# Nanobody design against phosphoribosylaminoimidazole-succinocarboxamide synthase 1

The target was phosphoribosylaminoimidazole-succinocarboxamide synthase 1.

Target sequence: MTTRRKKIYEGKAKILYEGPEPGTLIQYFKDDATAFNAQKKAILEGKGVINNRISEYIMTRLNGIGVQNHFIRRLNLREQLIKEVEIVPLEVVVRNIAAGSIATRLGLTEGQPLPRSIIEFYYKDDKLGDPMVTEEHITAFNWAATQEIDDMMAMALRVNDYLSGLFAGVGITLVDFKVEFGRVYEGDFSRVILADEISPDSCRLWDTVTNEKLDKDRFRRDLGNVIESYTEVARRLGIMKEMPTVIQGGVH

Starting nanobody, numbered sequentially rather than by an antibody scheme: DVQLVESGGGLVQPGGSLRLSCAYSGSISSLIDVDWYRQAPGKERELVAGIALNSVLGADSTNYADSVKGRFTISRDSAKNTVYLQMNSLKPEDTAVYYCNANEITDEYLTNYWGQGTQVTVSS

A model of the two together, with the target as the first chain:
Amino acid sequence: MTTRRKKIYEGKAKILYEGPEPGTLIQYFKDDATAFNAQKKAILEGKGVINNRISEYIMTRLNGIGVQNHFIRRLNLREQLIKEVEIVPLEVVVRNIAAGSIATRLGLTEGQPLPRSIIEFYYKDDKLGDPMVTEEHITAFNWAATQEIDDMMAMALRVNDYLSGLFAGVGITLVDFKVEFGRVYEGDFSRVILADEISPDSCRLWDTVTNEKLDKDRFRRDLGNVIESYTEVARRLGIMKEMPTVIQGGVH
Amino acid sequence: DVQLVESGGGLVQPGGSLRLSCAYSGSISSLIDVDWYRQAPGKERELVAGIALNSVLGADSTNYADSVKGRFTISRDSAKNTVYLQMNSLKPEDTAVYYCNANEITDEYLTNYWGQGTQVTVSS
């Protein structure tokens, strides 16, 4: 028996397929890694498996605290069942510590604490390189309504509070993260919910004591041990355990 | 084209053990994982365990439903193109038809191959 589901969309790190029920999709987690607007590429074997489990863990808990998101359940090692949403064409970034483009743009020292959490918006357009945009740009071009922006900001800050506490509890500092949102329609009304993923691909995560990077910056900067670091994040969260050293042949 | 054949099902008393086998054959070079699902009467098909065929993660290449963790073990024998599900400490709620599933990705499609299933019955 064979089931075939049509590809709806393929991104840099994920593929979307038709779901088994109306209003659902299957989100597949790739091992592909890209950076610098696809100028740097690699295959990081196992990355999709780790990110699937980390994102499942986080999205499930976010639902439990009232941050609604598209995650329904994990189907297997690389697939999640998700709600189909109309993607808002924005990336929403919350920053707590200076790193990446904010440091370059504002002349900050990497590692410098910010005066408060800062929300930034980026327009999702690969040809333009996902430029930073203001709320005035967003409303003027009708990419989102004012109320939707307020809702996304409120939800992003709640995600920031939750993730900061979660990671702090396992000795990891949340430096920044990126989220995406999508619209769901309920009759004549719509609301935004969290979409995409939350994982070491979408966060900057530093060991609190050593400042060792445990995220995609290891790929961006050629620091090595990318998969080992993603696995360490999952292990600290209690998602993964030690690797077995014995091949199963019916002896266990 | 991929074919999956399950075997090893049967009737067992509570606390007993069974080992299921899933032999996969055909154009298998593009398969990325093999999973076990189960379906009890009147219930939806649910994931039981999965294993990646080409994984560098070792222990993290496997996945288990919470209801079977510590009791079931998924493993593979690459030389025989076979995935096993060792089921220990079986309970009446484990009664179901068990299905093997394999996943293939092409440029346009996600394709799931399913076996015909094997019945597991746990009754006192």

All structures and outcomes here were computed, and none was checked by experiment.

## CDR3 and CDR1 at the target's N-terminal strand and Asn76 region

The first design made the swap E108F in CDR3, where Glu108 shared a backbone hydrogen bond with target Lys7. It ranked lower than the starting design, which remained the reference, meaning the best design so far. No reliable binding pose emerged. Phenylalanine can make the same backbone bond, so that contact did not explain the loss.

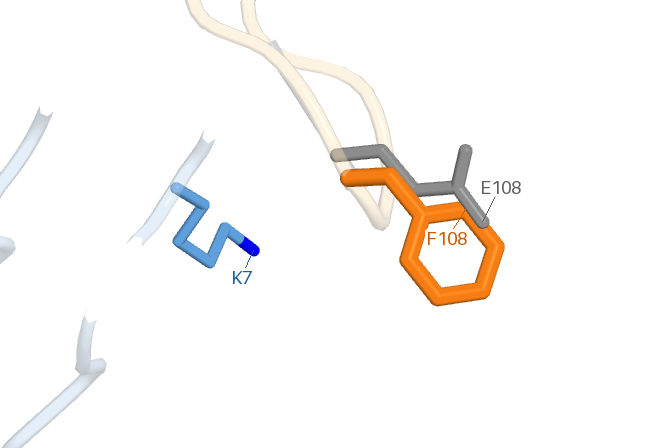
E108F beside target Lys7, with the old side chain gray, the new one orange and the target blue. Here and below, any dashes link polar atoms that lie close in one sampled model; only those that persist from model to model count as bonds in the text.

The next design combined A59E in CDR2 with Y109V in CDR3. Ala59 had no consistent contact, while Tyr109 lay against target Arg4 and Lys6. The modelled interaction got weaker, and the reference stood. The complex could not be placed with confidence. Valine may have been too short to cover those long basic side chains, though neither swap was tested alone.

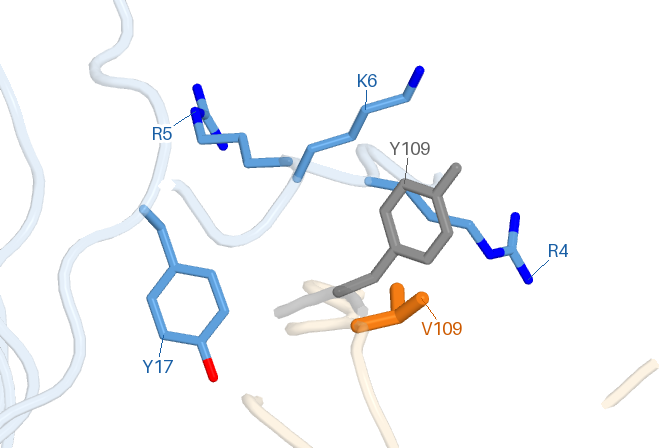
Y109V with target Arg4, Arg5, Lys6 and Tyr17.

D33M and T111P changed Asp33 in CDR1, which grazed target Asn76 and Leu77, and Thr111 in CDR3, which rested on target Arg4. The pair was expected to reduce affinity and was dropped. The pose was uncertain, but proline might have distorted the stretch of CDR3 paired with the target's strand.

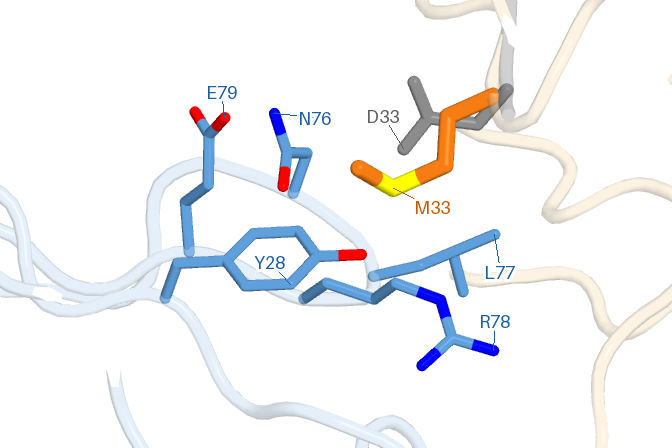
D33M laid onto the earlier pose, with target Tyr28 and Asn76 to Glu79.

D35H in CDR1 came with N112E in CDR3. Asp35 had hydrogen-bonded to target Asn76, and Asn112 had paired backbones with target Thr3. This design ranked far higher and became the reference. His35 lay against target Asn76 and Leu77 and bonded to the Leu77 backbone. Glu112 kept the backbone pairing and formed a salt bridge with target Arg5, despite the nearby negative charge of target Glu79. Binder Ile32 moved from target Tyr28 to Arg78, which also formed a salt bridge with binder Asp33. Closer packing and better charge matching probably helped, but each swap's share was unknown.

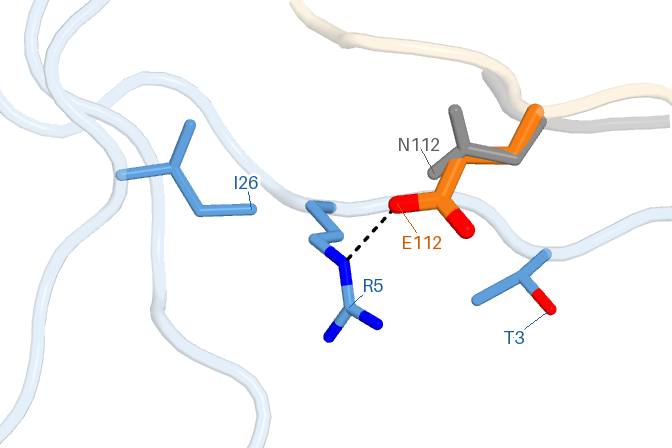
N112E with target Thr3, Arg5 and Ile26.

## CDR2 and the central residues of CDR3

A52L replaced a CDR2 alanine that only brushed target Leu77, and D107E replaced a CDR3 aspartate whose backbone bonded to target Lys7. The ranking was essentially unchanged, so neither was kept. Leu52 reached target Val49 and Leu77, and Glu107 preserved the backbone bond. The added packing brought no evident net benefit.

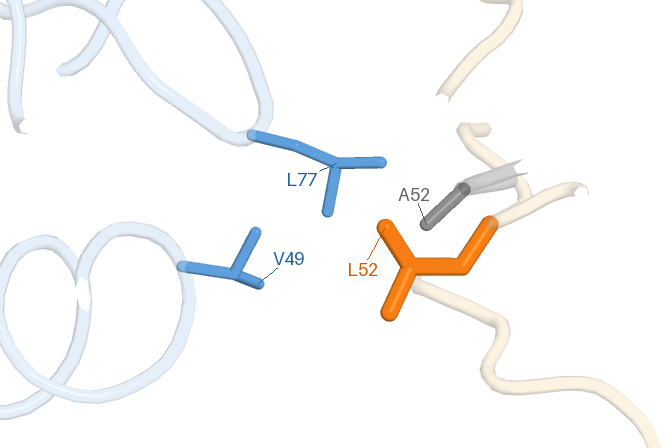
A52L with target Val49 and Leu77.

Another design paired G58M in CDR2 with E108W. Gly58 had no stable partner, and Glu108 made its backbone bond to target Lys7. The modelled interaction weakened, and both swaps were discarded. Met58 skimmed target Val246 and Val251, while Trp108 retained the bond. As with E108F, removing an acid near a basic stretch of the target may have been costly, although the contacts did not show this.

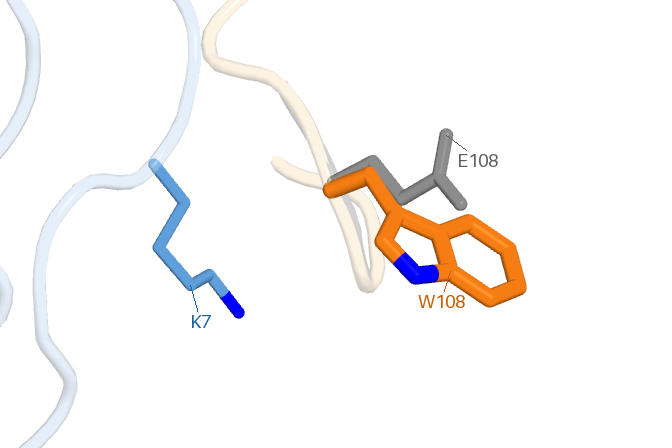
E108W beside target Lys7.

L57I and I105V altered Leu57 in CDR2, then in marginal contact with target Ile227, and Ile105 in CDR3, which sat against target Tyr28. Predicted affinity stayed about level, and the reference was retained. Ile57 grazed target Glu45 and Ile227, and Val105 still met Tyr28, suggesting that these similar side chains did much the same job.

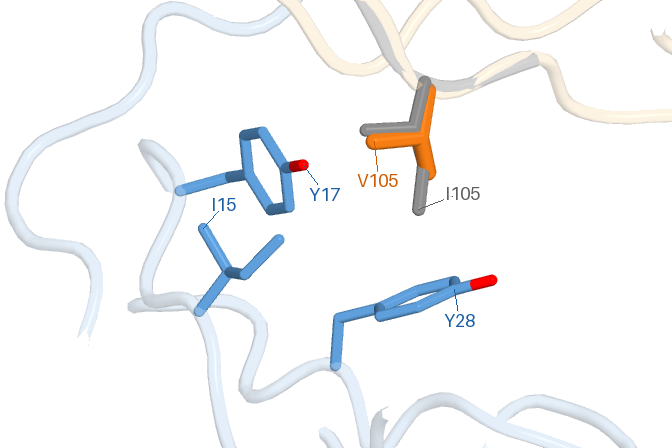
I105V with target Ile15, Tyr17 and Tyr28.

H35V and E108D followed. His35 had engaged target Asn76 and Leu77, and Glu108 the backbone of target Lys7. The design ranked far below the reference and was set aside. It had no trustworthy pose. Valine could not supply histidine's side-chain hydrogen bond, a plausible cause, but shortening the acid at 108 may also have mattered.

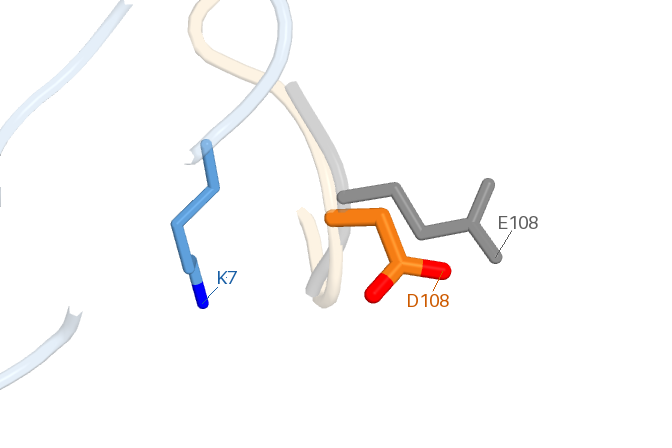
E108D beside target Lys7.

N54R changed a CDR2 asparagine at the edge of target Glu45, while I105P changed the isoleucine against target Tyr28. Together they were expected to enhance affinity, and this became the reference. Arg54 still only brushed Glu45, and Pro105 stayed on Tyr28. Nearby, binder Tyr109 gained contact with target Arg5, and binder Leu110 traded target Ile26 for Tyr28. Proline may have settled CDR3 into a better shape, though its effect was not separated from the arginine's.

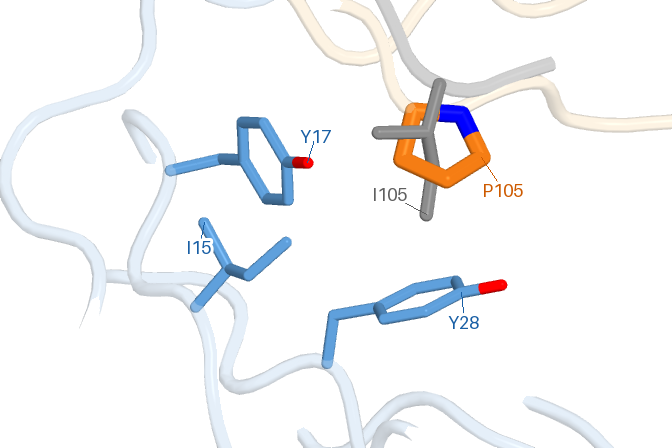
I105P with target Ile15, Tyr17 and Tyr28.

A52L was then made alone, with Ala52 again scarcely reaching target Leu77. The modelled interaction got stronger, and the swap was carried forward. Leu52 contacted target Val49 and Leu77, probably filling hydrophobic space that alanine left open, although binder Asp33 lost its packing against Leu77. In the earlier design, D107E or the different background may have masked this benefit.

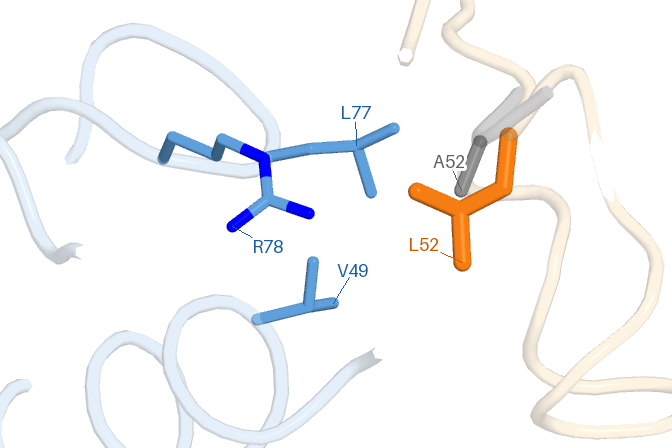
A52L with target Val49, Leu77 and Arg78.

## The target's Arg4 to Lys6 stretch

L57I was next combined with Y109D. In this reference, Leu57 lay against target Gly46, Val49 and Ile50, and Tyr109 covered target Arg4, Arg5 and Lys6. The design ranked far lower and was not kept. Asp109 held only Arg4, and Ile57 merely skirted target Ile227 and Glu228. A complementary charge apparently could not replace tyrosine's broad surface, though the packing lost at 57 could also have contributed.

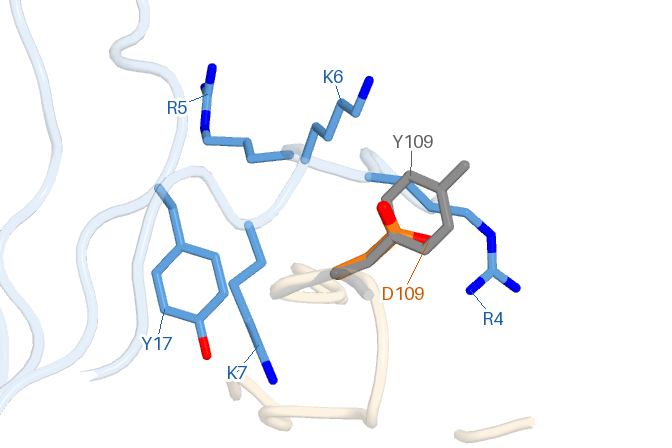
Y109D with target Arg4 to Lys7 and Tyr17.

N103R and Y109P both fell in CDR3, where Asn103 hydrogen-bonded to target Glu79 and Tyr109 spanned the same basic stretch. A large drop in affinity was expected, so the reference held. No dependable pose was found. Proline removed the aromatic ring and may have disturbed the neighbouring backbone pairing, while arginine may have been too bulky at 103.

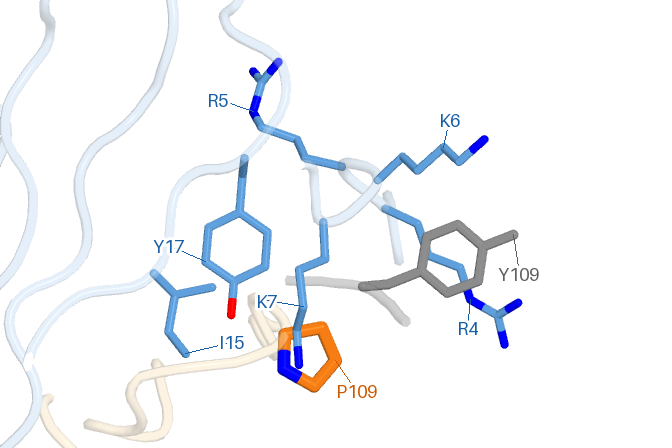
Y109P laid onto the earlier pose, with target Arg4 to Lys7, Ile15 and Tyr17.

## Around target Tyr28, Leu77 and Arg78

I32T replaced the CDR1 isoleucine resting on target Arg78, and T106K replaced a CDR3 threonine whose backbone bonded to target Lys7. The design ranked higher and took over as the reference. Thr32 hydrogen-bonded to Arg78, whereas Lys106 had no lasting contact. Binder Asp33 also settled against Arg78, and binder Pro105 against target Ile15. A hydroxyl seemed to suit the arginine better than a purely hydrophobic group did.

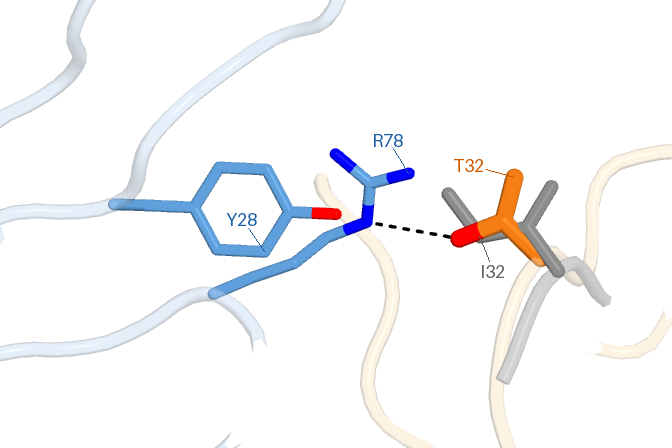
I32T with target Tyr28 and Arg78.

P105F and T111Q changed Pro105, seated against target Ile15 and Tyr28, and Thr111, now only lightly touching target Thr2 to Arg4. The modelled interaction became much weaker, and the pair was dropped. Phe105 met target Tyr17 and Tyr28, and Gln111 bonded to target Arg4 and the Thr3 backbone. However, binder Tyr109 lost target Arg5, Leu110 lost target Tyr28, and Glu112 lost a hydrogen bond to target Thr3. The larger side chains may have gained contacts at the expense of the rest of CDR3.

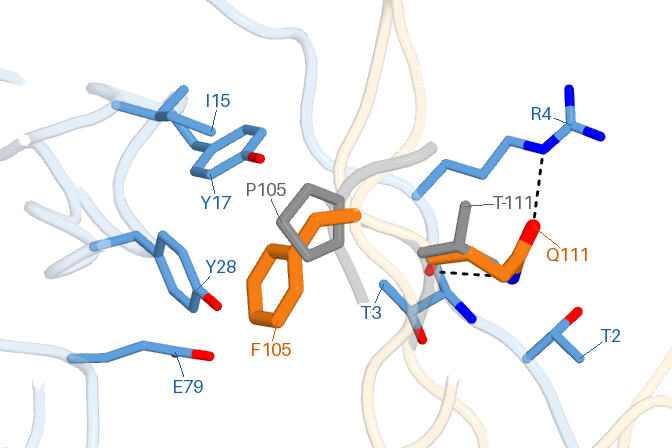
P105F and T111Q with target Thr2 to Arg4, Ile15, Tyr17, Tyr28 and Glu79.

T32I restored the original residue in place of the threonine bonded to target Arg78. It ranked lower, so Thr32 stayed. Ile32 leaned on Arg78 without the hydrogen bond, binder Pro105 lost target Ile15, and binder Asp60 lost its bond to the target Lys241 backbone. This single swap showed that threonine itself contributed, probably through its hydroxyl.

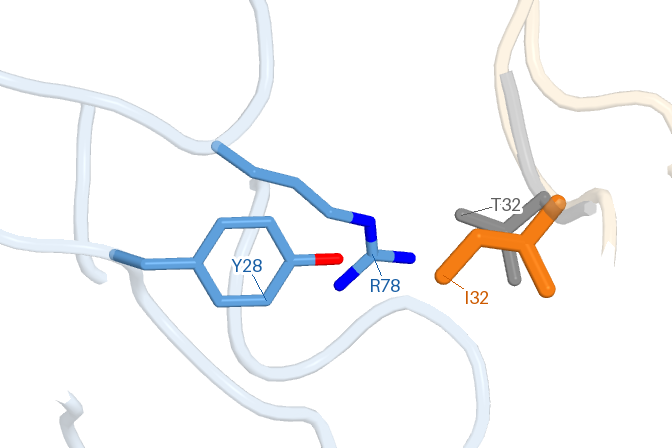
T32I with target Tyr28 and Arg78.

G50F and P105V replaced Gly50 in CDR2, which hardly reached target Leu77, and the proline against target Ile15 and Tyr28. They were expected to reduce affinity sharply and were not adopted. The pose shifted, with Phe50 meeting target Leu77 and Glu242 to Pro244, and Val105 keeping only Tyr28. Binder Thr32 lost its bond to target Arg78, and His35 its packing against target Asn76. Since valine had been tolerated at 105 earlier, the bulky ring was the likelier cause of the shift, though losing proline may have added to the cost.

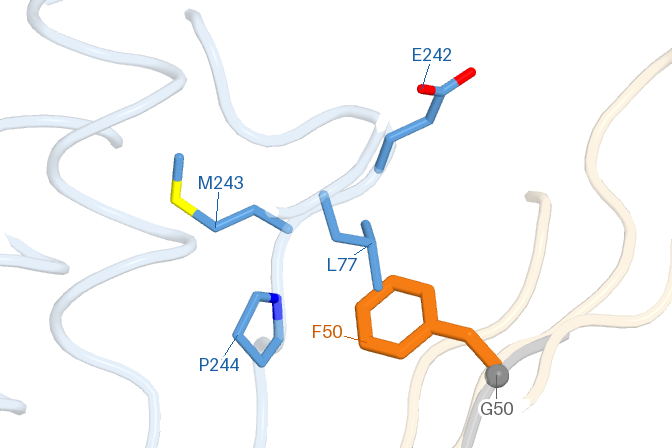
G50F with the old binder laid onto the new pose, beside target Leu77 and Glu242 to Pro244.

## The whole interface

The best design overall carried I32T, D35H, A52L, N54R, I105P, T106K and N112E. It ranked far higher than the start, and its interface was predicted with confidence.

Final sequence: DVQLVESGGGLVQPGGSLRLSCAYSGSISSLTDVHWYRQAPGKERELVAGILLRSVLGADSTNYADSVKGRFTISRDSAKNTVYLQMNSLKPEDTAVYYCNANEPKDEYLTEYWGQGTQVTVSS

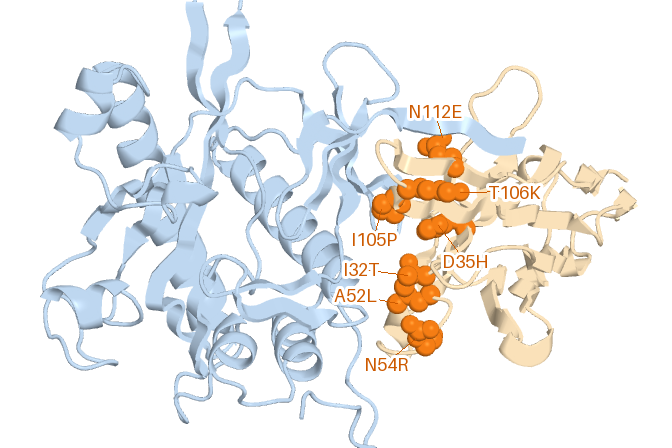
The final complex, with the target pale blue, the binder pale orange and side chains that differ from the start as orange spheres.

The predictions favored a binder whose backbone at 108, 110, 112 and 114 paired with target Lys7, Arg5, Thr3 and Met1. Along that strand, the preferred binder side chains were glutamate at 108, a broad aromatic tyrosine at 109 and an acid at 112 facing target Arg5. Compact Pro105 and the unvaried Leu110 covered target Ile15, Tyr17 and Tyr28.

At target Asn76 to Arg78, the predictions favored a small hydrogen-bonding residue at binder position 32, an acid at 33 and histidine at 35. Leucines at 52 and 57 supplied hydrophobic contact around target Val49, and binder Arg54 formed a salt bridge with target Glu45 in the final model. Of the retained swaps, only Thr32 and Leu52 were supported by single changes.

The predictions disfavored aromatics at 108, loss of Tyr109 or His35, proline at 109 or 111, and bulky rings at 50 or 105, although most of that evidence came from paired swaps. New contacts did not make up for disrupting the existing fit of CDR1 and CDR3.